# Nanobody design against a DUF1330 domain-containing protein

Target sequence: MPAYLYGNIEVTRPDLYEEYRREVPALIAAHGGRYLVRGGAVSVLEGSGVPQRQVILEFPDMAHLQAFYTSPDYQRLVKIRQSASTGTLLAIEGC

Starting nanobody: QVQLQESGGGLVQPGGSLRLSCAASGFILNLYRMSWVRQAPGEGREWVSSITSGRGRTYYADSVKGRFTIARDNVKNTLYLLMDSLKSDDTAVYYCARENDIDGYDSWGQGTQVTVSS

The site combined a strand, loop and helix spanning target E10 to R21 with the basic pair of target R38 and R53 and nearby valine-bearing loops. Initially, the nanobody's R57 and Y59 engaged target E10, framework W47 lay against target R13, P14 and D15, and CDR3 met the basic pair.

Numbering is sequential along each chain, and residues belong to the nanobody unless labelled as the target's. All structures and effects here are model predictions, untested by experiment.

## R33N

R33N in CDR1 was predicted to improve binding and became the parent sequence. Arginine had packed against target V11 and hydrogen-bonded to its backbone, whereas asparagine only grazed target R53. The lost contacts did not explain the gain, though removing positive charge near that arginine may have helped.

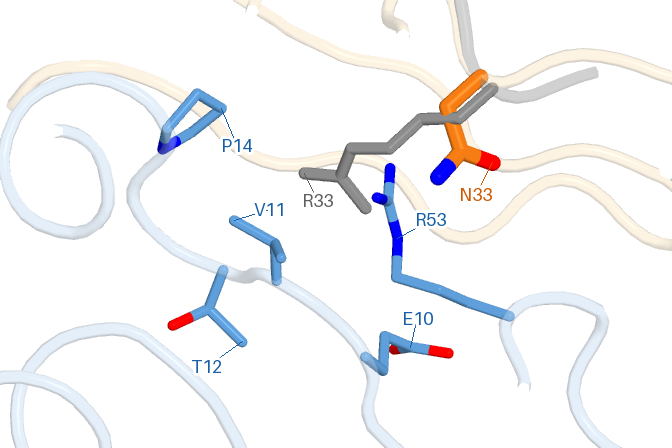
R33N beside target V11 and R53, with the old side chain gray, the new one orange and target residues blue. Only one of the repeated predictions is pictured each time, with dashes for its possible hydrogen bonds; the text counts only contacts that most of the models share.

## D103T/G104F

The CDR3 mutant D103T/G104F was predicted to impair binding severely. Both original residues had lightly touched target R21, with G104 also near target E18, but the mutant could not be placed reliably. A phenyl ring may not have fitted beside this helix, although the lost acid could also have mattered.

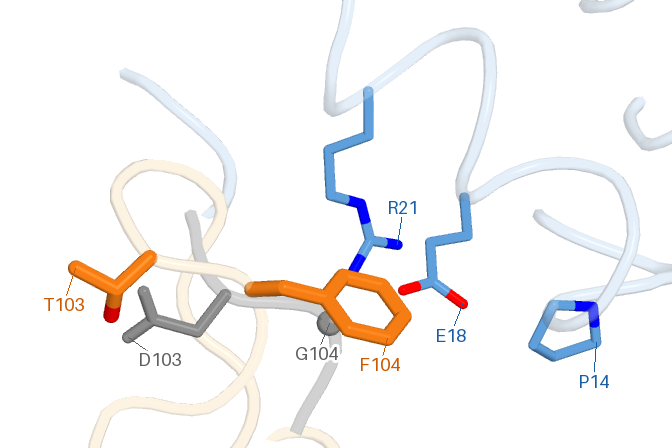
D103T/G104F near target P14, E18 and R21.

## N33R/S53A

N33R/S53A impaired predicted binding. Arginine recovered its contacts with target V11, while CDR2 position 53 traded a glancing contact with target Q52 for one with target V50. This agreed with the earlier preference for asparagine, though losing the serine hydroxyl may have contributed.

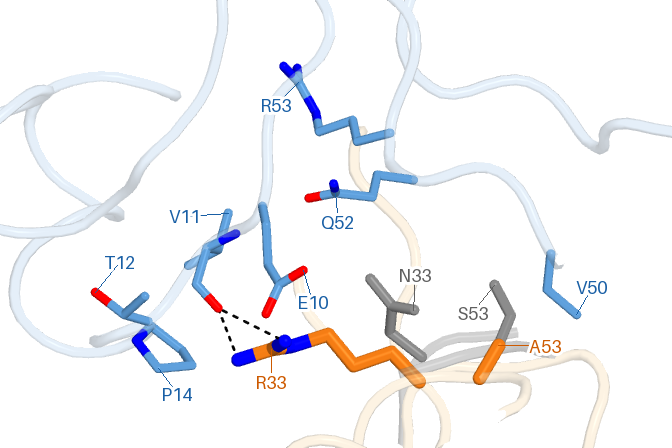
N33R/S53A with target V11, V50, Q52 and R53.

## R57N/Y59F

Predicted binding was greatly impaired by R57N/Y59F in CDR2, which left no dependable model of the complex. R57 had formed a salt bridge with target E10, while Y59 hydrogen-bonded to it and packed against target T12. Removing both charge and hydroxyl probably left that carboxylate poorly partnered.

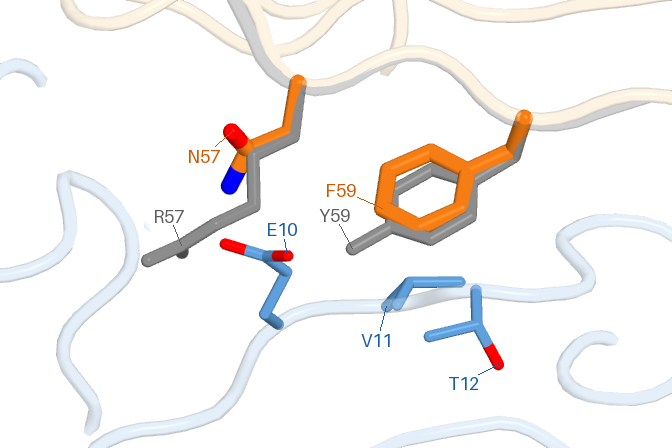
R57N/Y59F laid onto the parent's pose, beside target E10, V11 and T12.

## G54Y/R55N

G54Y/R55N in CDR2 was predicted to improve binding and was carried forward. Neither position had held a steady contact in the parent sequence. Y54 now hydrogen-bonded to the backbone of target V42 and rested against target V44 and V50, while N55 brushed target E10 and V50. An aromatic ring covering valines was a plausible benefit, but the changes were not tried separately.

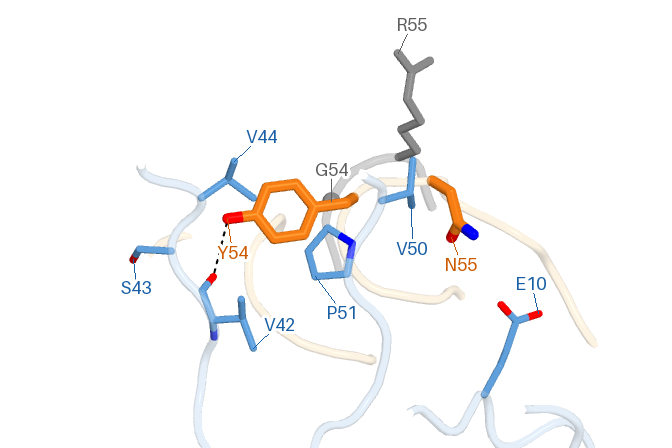
G54Y/R55N with target E10, V42, V44 and V50.

## Y54G/D101G

Y54G/D101G was predicted to impair binding sharply. Position 54 lost its hold on the valine loops. In CDR3, D101 had formed salt bridges with target R38 and R53, whereas glycine offered only a backbone hydrogen bond to the latter. Either loss could have been costly.

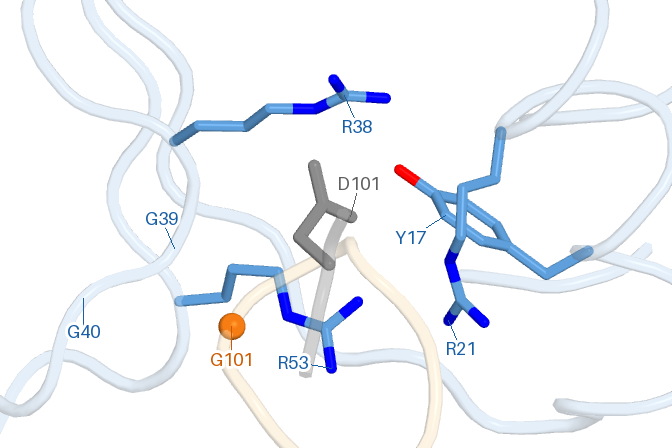
D101G facing target R38 and R53.

## N33Q/I102R

N33Q/I102R improved predicted binding and became the new parent sequence. The longer glutamine hydrogen-bonded to the backbone of target V11, where N33 had lacked a steady contact. In CDR3, R102 kept a backbone hydrogen bond to target R21 but replaced packing against target R38 with a close approach of like charges. E99 also gained contact with target P14. Reaching the strand with a neutral side chain may have outweighed the repulsion, though neither change was isolated.

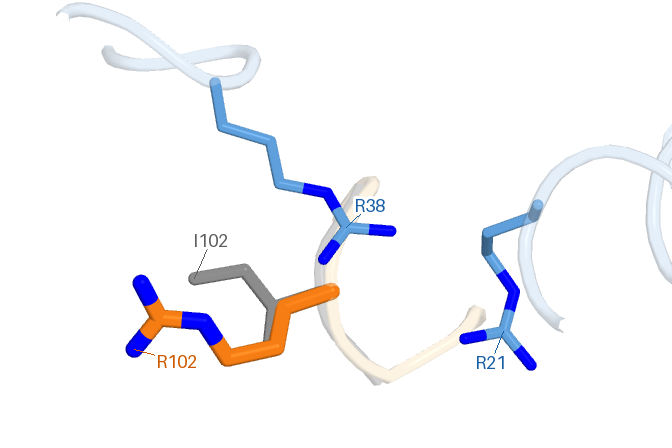
I102R near target R21 and R38.

## N55I/R57K

N55I/R57K was predicted to impair binding. Isoleucine still lay against target V50 but could not make the hydrogen bond that N55 now formed with target Q52. Lysine preserved the salt bridge to target E10, making the lost amide the more visible, though unproven, cause.

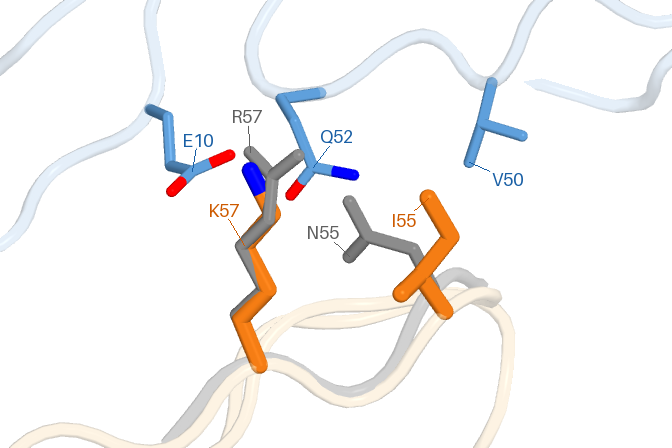
N55I/R57K beside target E10, V50 and Q52.

## D101M

The single change D101M impaired predicted binding. Methionine packed broadly against target I9, Y17, R38, G39, R53 and V55, but gave up the salt bridges to the arginines. Complementary charge appeared to be worth more here than added nonpolar contact.

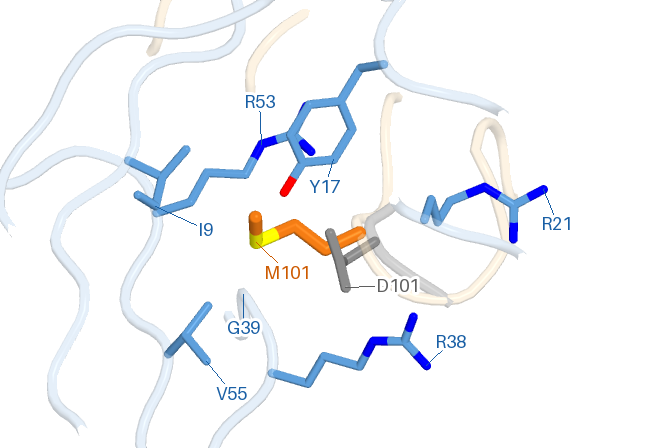
D101M among target I9, Y17, R38, R53 and V55.

## N100F/D101N

N100F/D101N in CDR3 was predicted to impair binding heavily. N100 had only skimmed target R21 and R53, while F100 packed against target P14 and made a backbone hydrogen bond to target R53. Neutral N101 lost the salt bridges, however, and R102 lost its bond to target R21. The acid again seemed important, although phenylalanine may also have displaced the loop.

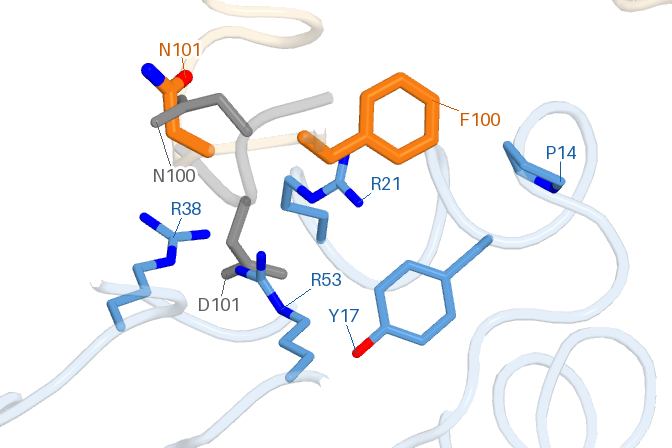
N100F/D101N with target P14, R21, R38 and R53.

## Q33Y/R102I

Predicted binding was impaired by Q33Y/R102I. Tyrosine exchanged the hydrogen bond to target V11 for bonds to the backbone of target I9 and to target Q52, and added packing. Isoleucine again rested against target R38, removing the like-charge pairing. These apparently favorable contacts did not explain the result.

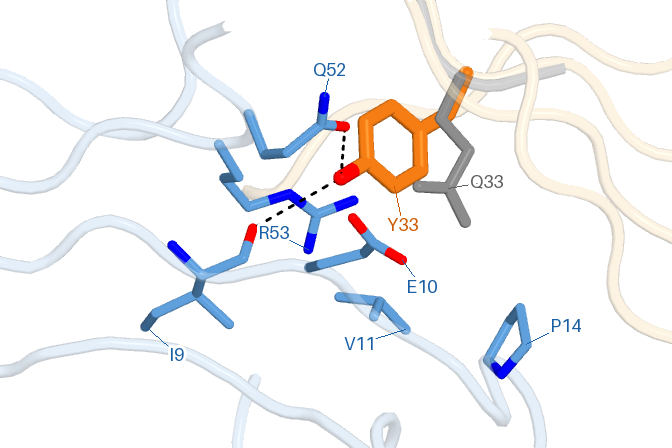
Q33Y near target I9, V11 and Q52.

## S50Y/Y59W

The CDR2 mutant S50Y/Y59W was predicted to impair binding severely and had no reliable binding pose. S50 had sat at the edge of target P14, and Y59 had supplied a hydrogen bond to target E10. The larger side chains may have crowded this stretch, and tryptophan also lacked the hydroxyl.

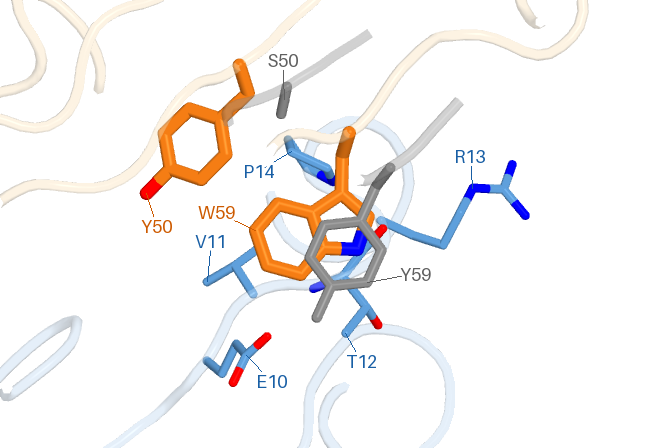
S50Y/Y59W along target E10 to P14.

## S50Y/S53T

S50Y/S53T greatly impaired predicted binding. Y50 packed against target V11 and P14 and bonded to the valine's backbone, while Q33 switched from that backbone to target R53. Position 53 moved its hydrogen bond from target Q52 to the backbone of target P51. Both S50Y mutants fared badly, suggesting that bulk there disturbed the interface, although it was never tried alone.

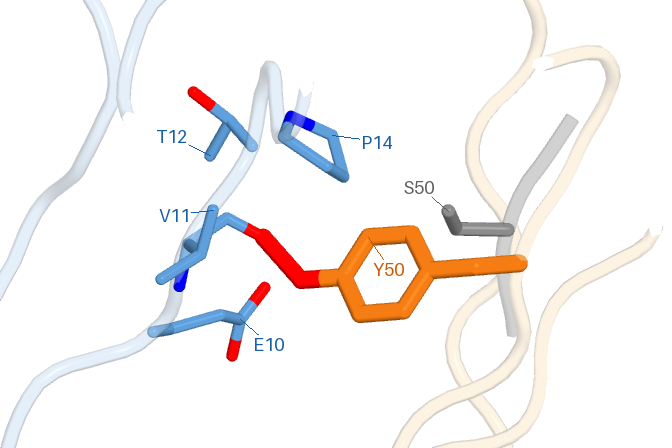
S50Y beside target V11 and P14.

## T52P

T52P in CDR2 was predicted to impair binding. Proline retained packing against target E10, and N55 gained a hydrogen bond to that glutamate, but the S53 backbone lost its bond to target Q52. The rigid ring may have reshaped the loop.

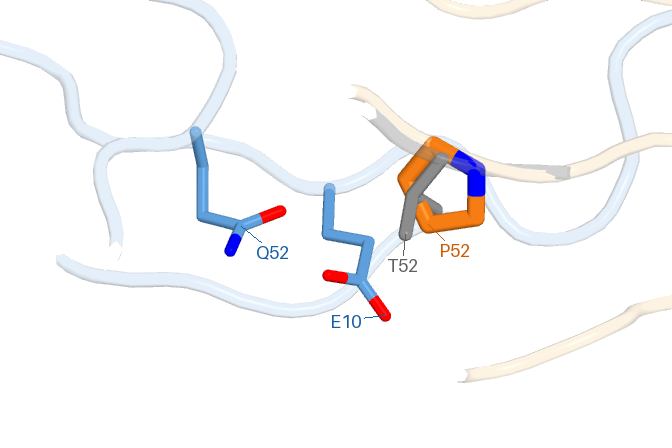
T52P with target E10 and Q52.

## R57Y/D103Y

R57Y/D103Y left predicted binding essentially unchanged and was not adopted. Y57 merely brushed target E10 in place of the salt bridge, and position 103 stayed at the fringe of target R21. The bridge thus seemed dispensable with Y59 present, unless its loss was offset, perhaps by R102 no longer lying close to target R38.

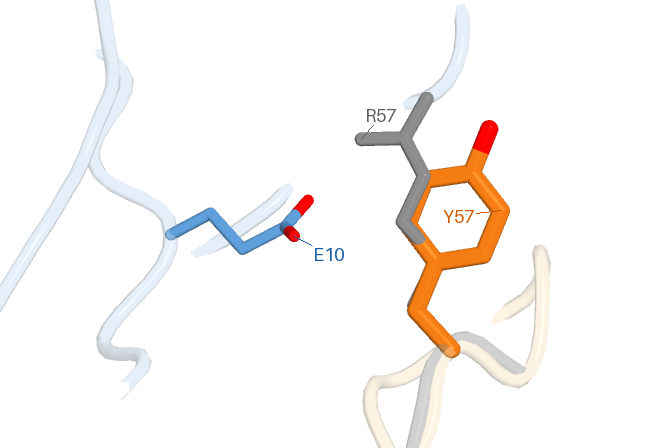
R57Y beside target E10.

## T52N

T52N was predicted to impair binding. Asparagine packed against target Q52 as well as target E10, and N55 gained a bond to the glutamate but left target V50. As with proline, S53 lost its backbone bond to target Q52, suggesting that threonine supported the loop's shape.

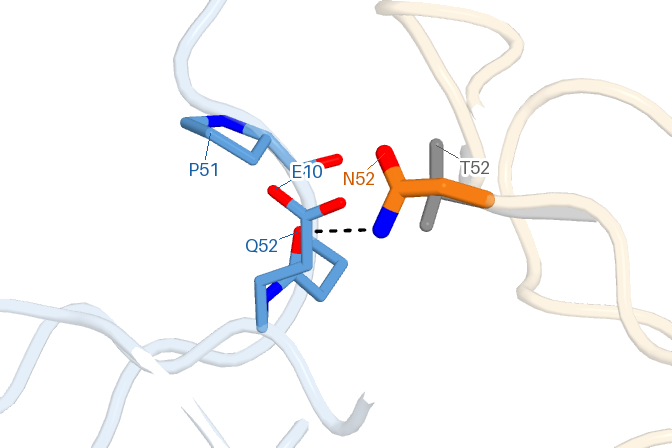
T52N near target E10, P51 and Q52.

## R33Q/G54Y/R55N/I102R

The best design carried R33Q/G54Y/R55N/I102R and was predicted to bind far better than the start, with a confidently modelled interface.

Final nanobody: QVQLQESGGGLVQPGGSLRLSCAASGFILNLYQMSWVRQAPGEGREWVSSITSYNGRTYYADSVKGRFTIARDNVKNTLYLLMDSLKSDDTAVYYCARENDRDGYDSWGQGTQVTVSS

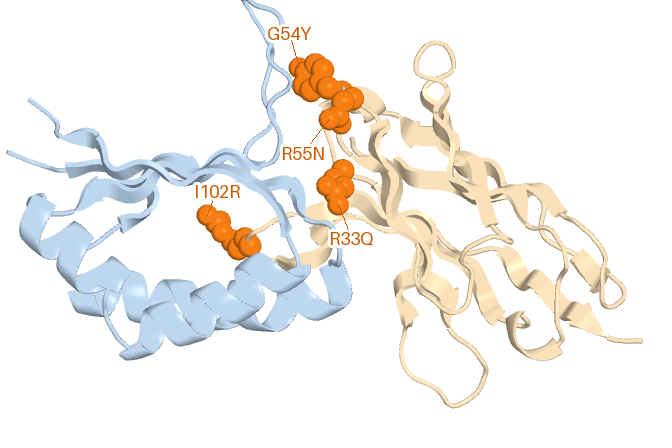
The final complex, with the target pale blue, the nanobody pale orange and side chains that differ from the start as orange spheres.

The predictions favored an acid at position 101 facing target R38 and R53, and threonine at 52 beside target E10, both supported by single changes. Paired changes pointed to tyrosine at 54 on the valine loops, asparagine at 55 near target Q52, glutamine at 33 reaching the backbone of target V11, and tyrosine at 59 bonding to target E10. Y32, W47 and E99 also contacted the target but were never varied. Positions 57 and 103 appeared more tolerant, and the value of R102 itself remained uncertain.

The predictions disfavored neutralizing D101, changing R57 and Y59 together, and mutants with aromatic bulk at 50, 100 or 104. Extra packing generally did not compensate for disrupting well-placed polar contacts.